# Reading the interface of a minibinder against a DUF2258 protein

The starting design is a helical minibinder of 92 residues that lays its first two helices against its target, an archaeal DUF2258 domain-containing protein. All structures and binding effects described here are computed predictions, not measurements.

Target: MSAEERLLSTGLVFVAGYAAKIRRTIFAQTRDDISNGVIEKTEVAKAMGNLNATLFKILIEKLNLDKRDVVRVRIPYTIDNGTIKWHWDKLEIEAYRKYEIPNLEEKVKEALSEAEATQ

Starting design: DKLSLLKFIKFEAEEALDLAKRGEVDEAVDLLEDIYIYAGDKDKTLKKVLKMIEDTIKKARKYKLNAKELKKAIKKLIKLIEKEIEKEEEEQ

Structure prediction before any mutation:
Amino acid sequence: MSAEERLLSTGLVFVAGYAAKIRRTIFAQTRDDISNGVIEKTEVAKAMGNLNATLFKILIEKLNLDKRDVVRVRIPYTIDNGTIKWHWDKLEIEAYRKYEIPNLEEKVKEALSEAEATQ
Amino acid sequence: DKLSLLKFIKFEAEEALDLAKRGEVDEAVDLLEDIYIYAGDKDKTLKKVLKMIEDTIKKARKYKLNAKELKKAIKKLIKLIEKEIEKEEEEQ
């Protein structure tokens, strides 16, 4: 019987910080498995490194995103025989770039002035 | 390959530098350790880079480096990685 599938999700993060977020998430998700001897800490670190290296190839090399872009990465995995198996076929990536609005600061000031006038 | 691995290590070291800039010293050191483990598993011929990552981690933990000191050490590491990338690009 296969192990229960888990989901690693970064939430929305800057491209500059995806590896740190993945680190925090996977160690939090596997904390009990490590303390119960189901998987070694170094094995979690190895799996995390493979994920981060693969994401570097995708996000930076293939998609040509920059550090200020925002992504959400989701990938299911299982822990089998003391190793993490990433379900690469279910990897989901969302990418977002800041939408520039002309005269944003000026428009915000105008809206604030209008709101104050009607109070 | 070695060039791709070096570029990845540089990107990750830059993330560790950003953590140090924000005062997240322990998390930056932990990220460097993760890089060390991964890089050593993939290509042990990166001896100079692996040695400097290891030395940076040991120094940071033994002397309890503050954010400013850690930033300086990580910047040195990134410069070494950049030199190794340039060398690898010239060989290709």

On binder helix 1, Lys7, Phe8 and Phe11 gather around target Phe56, Glu14 pairs with target Lys67, and Glu15 hydrogen-bonds to the target backbone at Ala19 and Ala20. On helix 2, Glu27 forms a salt bridge with target Arg24, Asp30 and Asp34 pair with target Arg23, and Tyr38 lies across target Gly49, Asn50 and Ala53.

Each variant is built from, and compared with, the best design so far, called the working design.

## Along helix 2

Q: What happens when E27Q removes a negative charge from helix 2?

A: Predicted affinity stays about the same, and Glu27 is retained. The salt bridge to target Arg24 gives way to a glancing contact from glutamine, suggesting that the charge itself contributes little here.

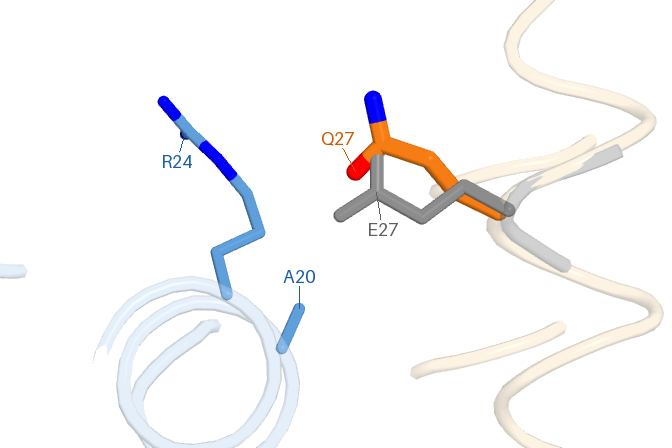
E27Q, with the old side chain in gray, the new one in orange, and target Ala20 and Arg24 in blue. In every panel, a dashed line is a polar contact in that particular model; the text follows the consensus of the predictions, so the two can differ.

Q: How does the design respond to a smaller side chain, L31A?

A: The modelled interface deteriorates. Leu31 has no consistent target contact, and alanine only grazes target Arg23, but binder Glu15 loses its packing against target Ala16 and Gly17. Bulk at position 31 may support the neighbouring interface.

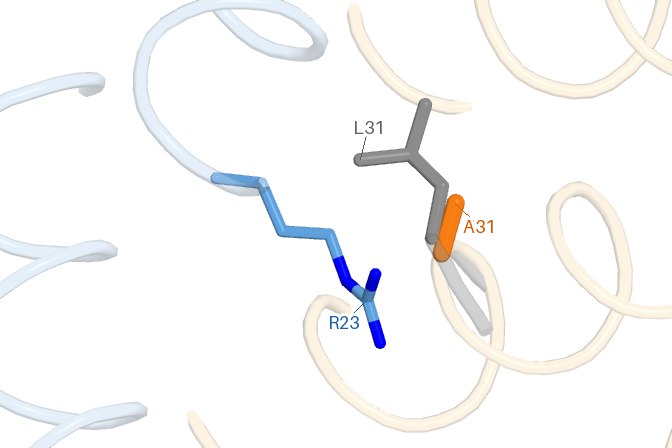
L31A beside target Arg23.

Q: What does exchanging one ring for another, Y38H, do?

A: It leaves predicted binding essentially unchanged, so Tyr38 stays. The smaller histidine still rests on target Gly49 but gives up Asn50 and Ala53, contacts that therefore seem dispensable.

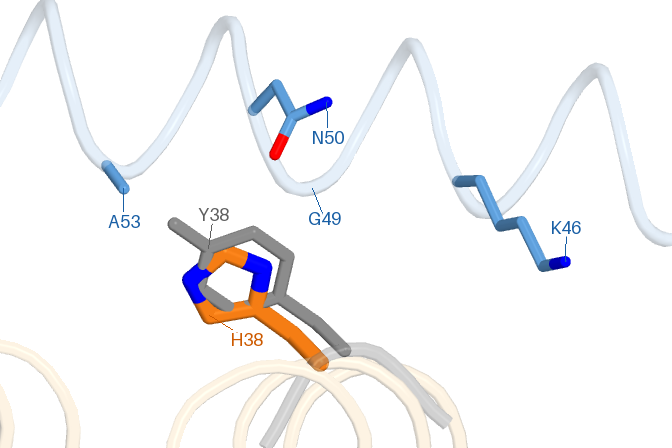
Y38H with target Lys46, Gly49, Asn50 and Ala53.

Q: And with no ring at all, Y38S?

A: Predicted affinity decreases. Like histidine, serine keeps only target Gly49. Binder Glu15 also loses its contact with target Ala16 and its hydrogen bond to Ala19, although binder Ile37 gains target Ala45. A flat ring may cover the exposed surface at glycine, and steady the binder, better than serine can.

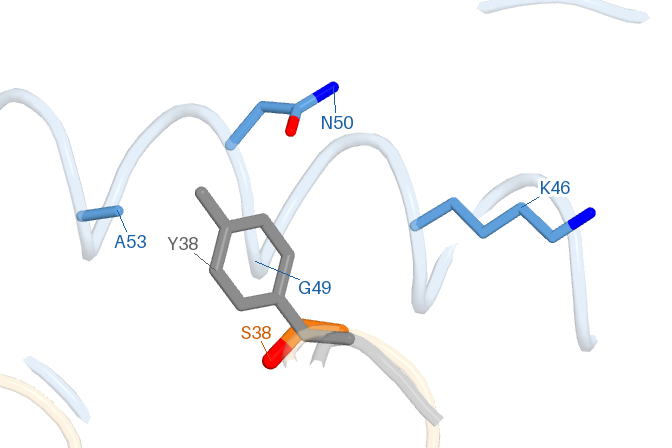
Y38S with target Lys46, Gly49, Asn50 and Ala53.

## Helix 4 and the face of helix 1

Q: Does neutralizing a charge on helix 4, E69Q, matter?

A: The modelled interface fares about the same, and the change is set aside. Neither side chain makes a lasting contact with the target.

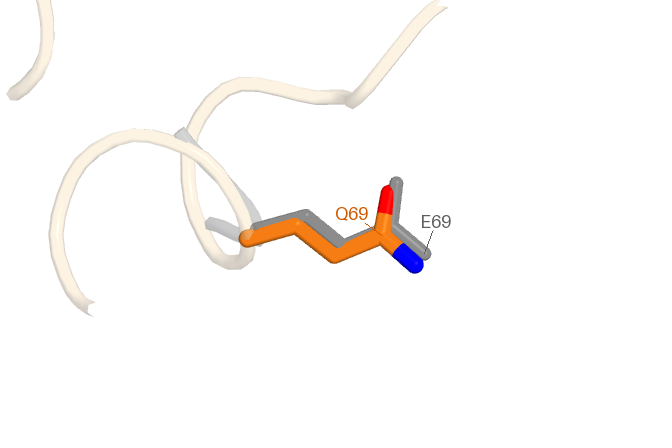
E69Q, with no target residue close enough to be drawn.

Q: What follows when E15I puts a branched hydrocarbon on helix 1?

A: The change is predicted to weaken binding. Glu15 fits against target Ala16, Gly17, Ala19 and Ala20, where a loop becomes a helix and backbone NH groups are available to a carboxylate. Isoleucine cannot accept their hydrogen bonds and only brushes Ala16 and Ala19. Binder Phe11 also loses target Lys67, while Ile37 gains target Ala45 and Lys46.

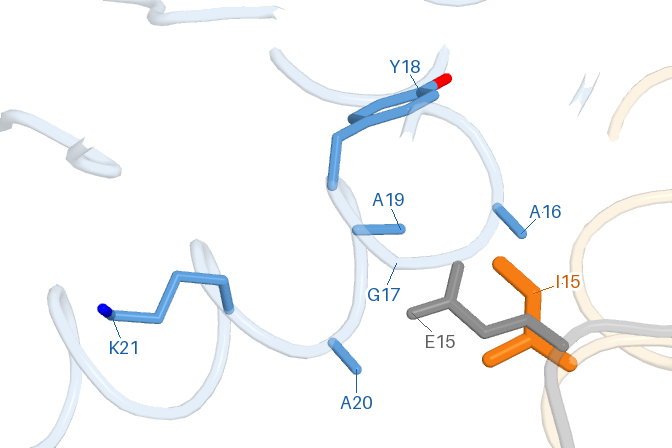
E15I with the target stretch from Ala16 to Lys21.

Q: How does an acid fare in place of an aromatic ring, F8D?

A: The modelled interface deteriorates. Aspartate keeps target Ala53 and Phe56 but loses Asn52, and placing a charge on this largely nonpolar patch is probably costly. New contacts from binder Glu12 to target Ala19 and binder Ile37 to target Ala45 do not compensate.

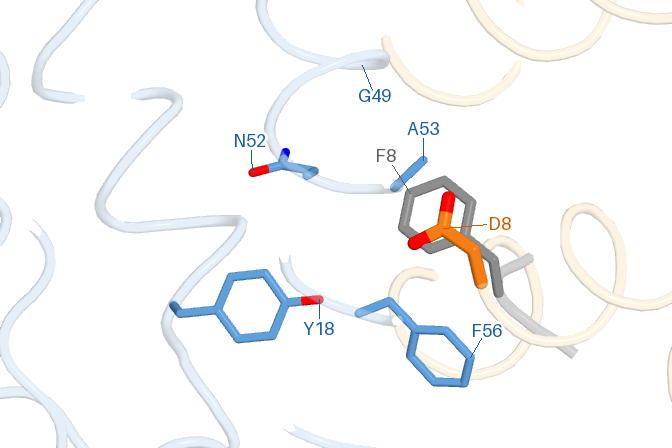
F8D with target Tyr18, Asn52, Ala53 and Phe56.

## Around target Ala19 and Ala20

Q: What does a larger side chain on helix 2, L31F, do?

A: Predicted affinity increases greatly, and this variant becomes the working design. Phenylalanine reaches target Ala19, Ala20 and Arg23, which leucine does not steadily engage. The ring plausibly fills space over the small alanines and along the arginine's hydrocarbon stem. Binder Asp34 gains target Phe27 and Ala45, and binder Ile37 also meets Ala45, although Asp30 loses its packing and salt bridge with target Arg23.

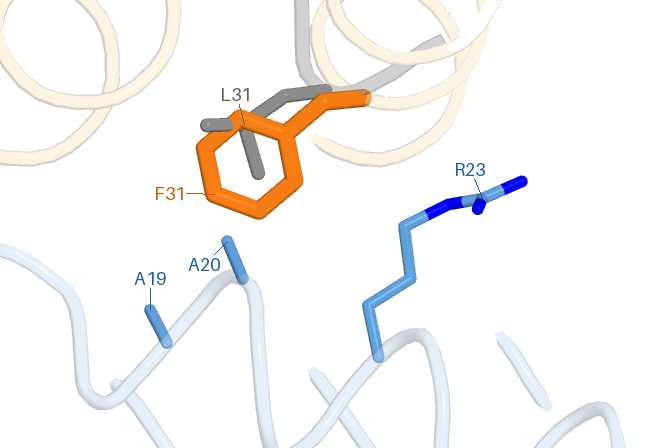
L31F with target Ala19, Ala20 and Arg23.

Q: With Phe31 in place, what about a phenylalanine on helix 1, E12F?

A: This is predicted to weaken binding severely. Glu12 only skims target Ala19 and Asn52, whereas phenylalanine presses against both and Met48. Meanwhile, binder Asp34 loses target Phe27 and Ala45, so the added bulk may prop helix 2 away from its seat.

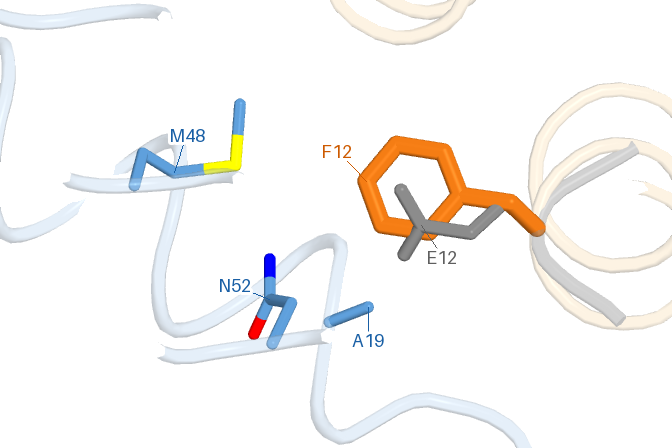
E12F with target Ala19, Met48 and Asn52.

Q: How does a ring fare one turn along, with E15Y?

A: The modelled interface deteriorates sharply. Tyrosine lies against target Ala16, Gly17 and Ala20 but makes none of glutamate's backbone hydrogen bonds. Helix 2 also loses packing on target Arg24, Phe27 and Ala45. Covering this site appears to be no substitute for bonding to it.

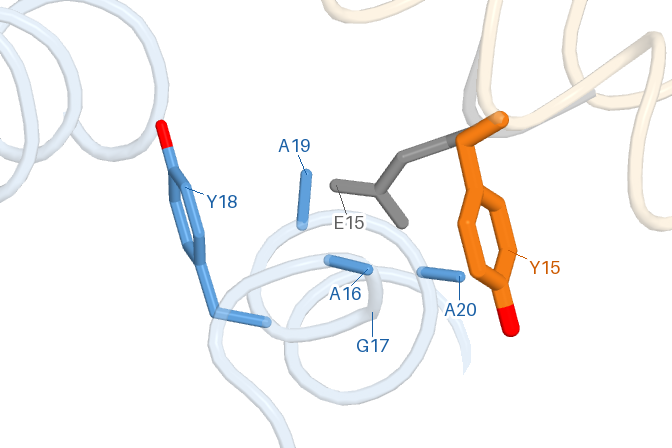
E15Y with the target stretch from Ala16 to Ala20.

## The flanks at target Phe56 and Arg24

Q: What comes of K7W, a large aromatic near the start of helix 1?

A: Predicted affinity decreases. Lysine and tryptophan both rest against target Phe56, so the contacts do not explain the loss.

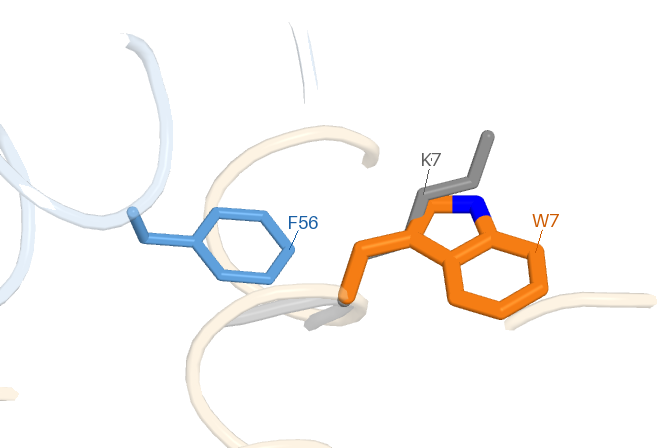
K7W beside target Phe56.

Q: What if E27D keeps the charge but shortens the side chain?

A: The variant is predicted to weaken binding. In the working design, Glu27 both lies against target Arg24 and forms a salt bridge with it, while aspartate does neither. Since glutamine is tolerated in the starting design, reach may matter more than charge.

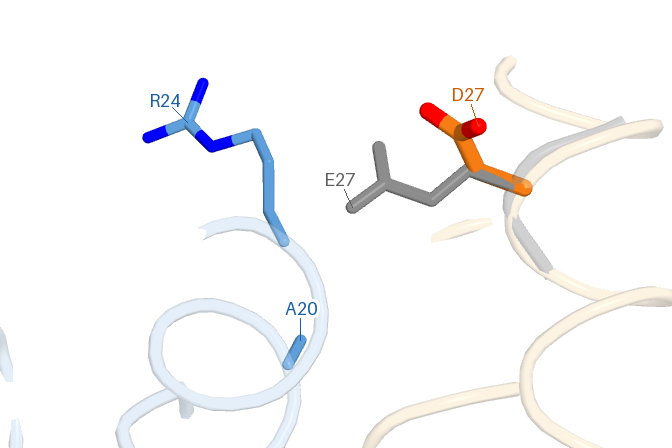
E27D with target Ala20 and Arg24.

Q: How does a flexible nonpolar chain, F8M, compare with the ring?

A: The modelled interface deteriorates. Like aspartate, methionine holds target Ala53 and Phe56 but lets go of Asn52. Binder Asp34 loses target Met48, while binder Glu12 gains target Ala19. Both replacements point to a role for the ring's shape, beyond its nonpolar character.

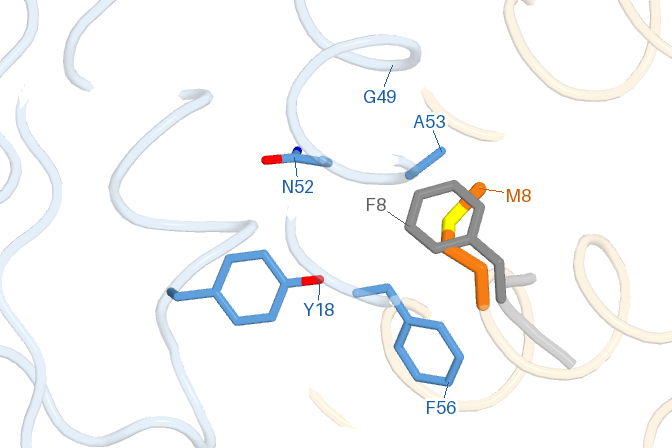
F8M with target Tyr18, Asn52, Ala53 and Phe56.

Q: And a compact hydrocarbon next door, K7L?

A: Predicted affinity again decreases. Leucine preserves the contact with target Phe56, and binder Asp34 loses target Ala45. Both replacements of Lys7 remove a positive charge, which might matter, but the contacts offer no clear cause.

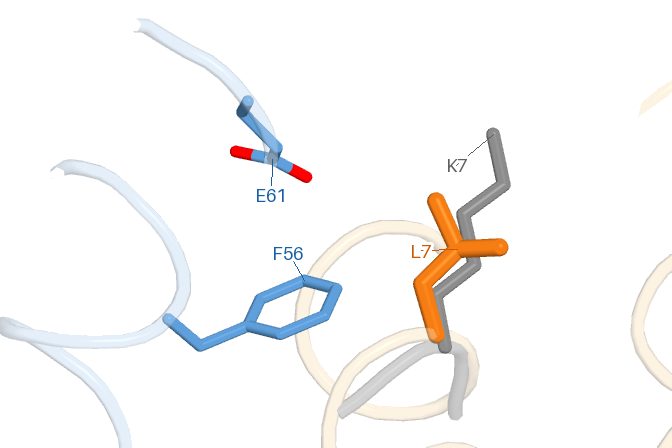
K7L with target Phe56 and Glu61.

## Target Arg23 and the nearby backbone

Q: What happens when D34N turns an acid on helix 2 into an amide?

A: The modelled interface improves, and Asn34 joins Phe31 in the working design. A hydrogen bond replaces the salt bridge to target Arg23, packing against target Phe27, Ala45 and Met48 persists, and binder Asp30 regains its salt bridge to Arg23. A neutral amide is probably easier to bury among these nonpolar neighbours, and it may free the arginine to pair with Asp30.

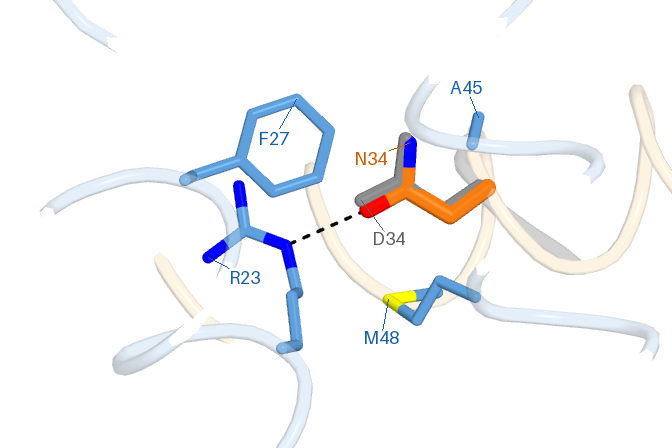
D34N with target Arg23, Phe27, Ala45 and Met48.

Q: What does a shorter acid on helix 1, E15D, do?

A: It is predicted to weaken binding. Glu15 now hydrogen-bonds to the backbone of target Tyr18, Ala19 and Ala20, whereas aspartate makes only faint contact with Ala16 and Ala19. The carboxylate apparently needs glutamate's extra methylene to reach the backbone.

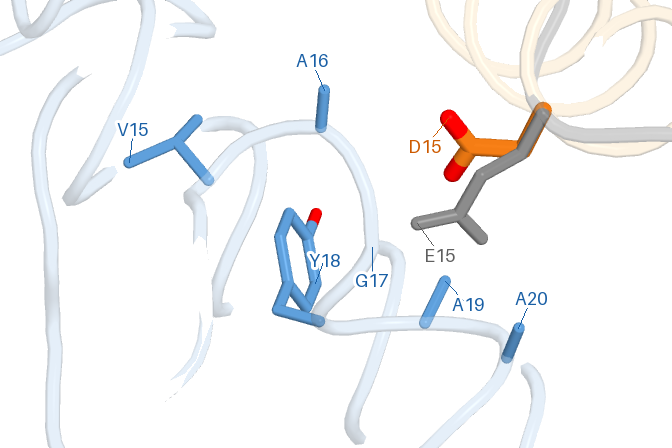
E15D with the target stretch from Val15 to Ala20.

## Helix 4 and the margins of helix 1

Q: What is the effect of trimming a glutamate late in helix 4, E86A?

A: Predicted affinity holds roughly level, and the working design keeps Glu86. This position has no persistent target contact before or after the change.

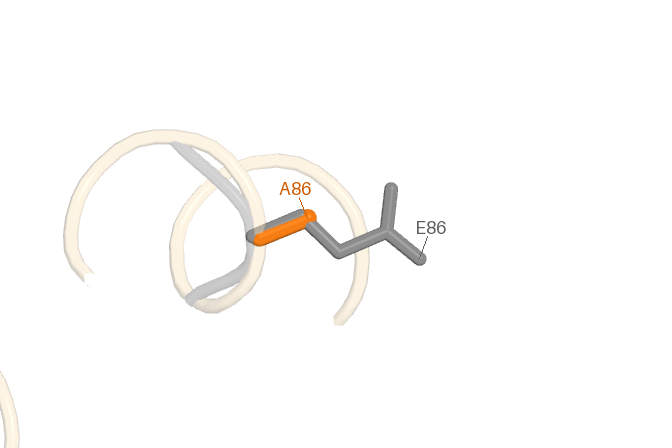
E86A, with no target residue close enough to be drawn.

Q: How does the design take L19Y, a bulkier residue on helix 1?

A: Predicted affinity decreases steeply. Binder Leu19 lightly touches target Ala20 and Arg24. Tyrosine settles on Ala20, but binder Glu27 loses its packing and salt bridge with Arg24, and binder Glu15 loses target Ala16. The ring may crowd its neighbours out of position.

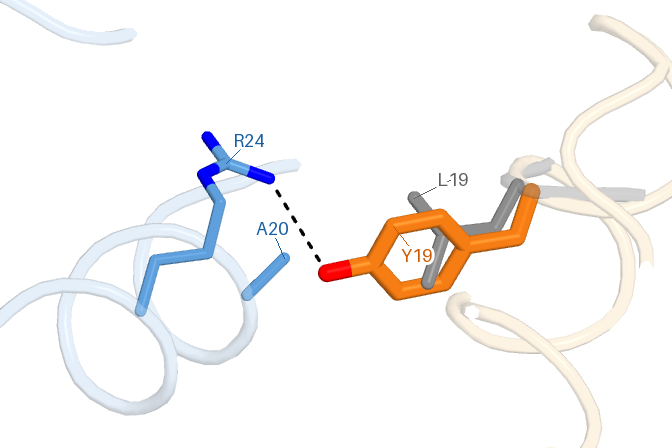
L19Y with target Ala20 and Arg24.

Q: What does reversing a charge on helix 1, E12R, bring?

A: The modelled interface deteriorates badly. Arginine turns a slight contact with target Ala19 into a firm one, but binder Asn34 loses target Phe27 and Ala45, and Glu27 loses its packing on target Arg24. Phenylalanine here disturbs position 34 in the same way, suggesting that size is the shared problem.

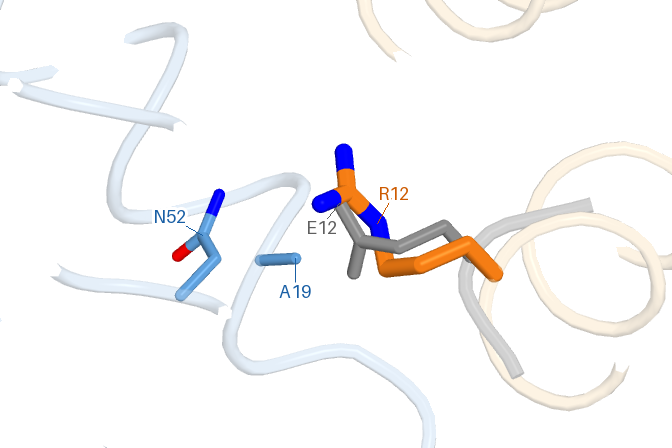
E12R with target Ala19 and Asn52.

## The whole interface

The best design carries L31F and D34N, and its predicted affinity is far higher than that of the starting design.

Final design: DKLSLLKFIKFEAEEALDLAKRGEVDEAVDFLENIYIYAGDKDKTLKKVLKMIEDTIKKARKYKLNAKELKKAIKKLIKLIEKEIEKEEEEQ

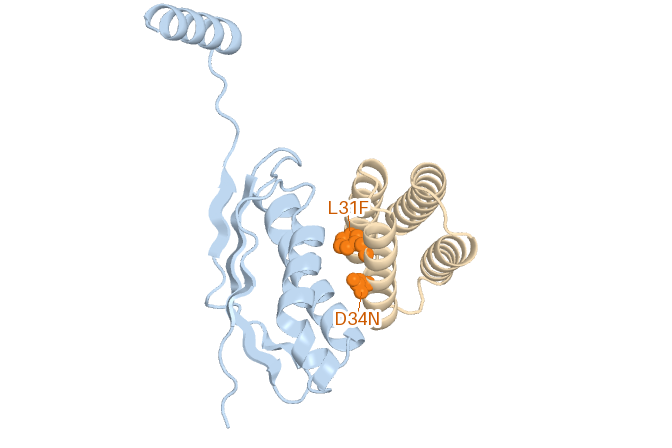
The final complex, with the target in pale blue, the binder in pale orange, and the side chains changed by L31F and D34N as orange spheres.

At the centre of the site, the predictions favor a large aromatic side chain at binder position 31, covering target Ala19, Ala20 and Arg23. Beside it they favor a neutral amide at 34, able to hydrogen-bond to Arg23 while sitting against target Phe27, Ala45 and Met48. At position 15, glutamate offers both the length and the acceptor atoms to engage the target backbone.

Around that centre, they favor binder Phe8 and Lys7 against target Phe56, a ring at 38 over target Gly49, and a side chain of glutamate's length at 27 facing target Arg24. Binder Phe11, Glu14, Asp30, Ile37, Asp41 and Lys42 also contact the target in the final model, but no variant tests them. Nor does any test binder Arg22, which sits near the like charge of target Arg24.

The predictions disfavor extra bulk at binder positions 12 and 19, shrinking 31 to alanine or 38 to serine, and shortening the acids at 15 and 27. They favor added packing where it leaves the backbone hydrogen bonds of Glu15 and the seating of helix 2 intact.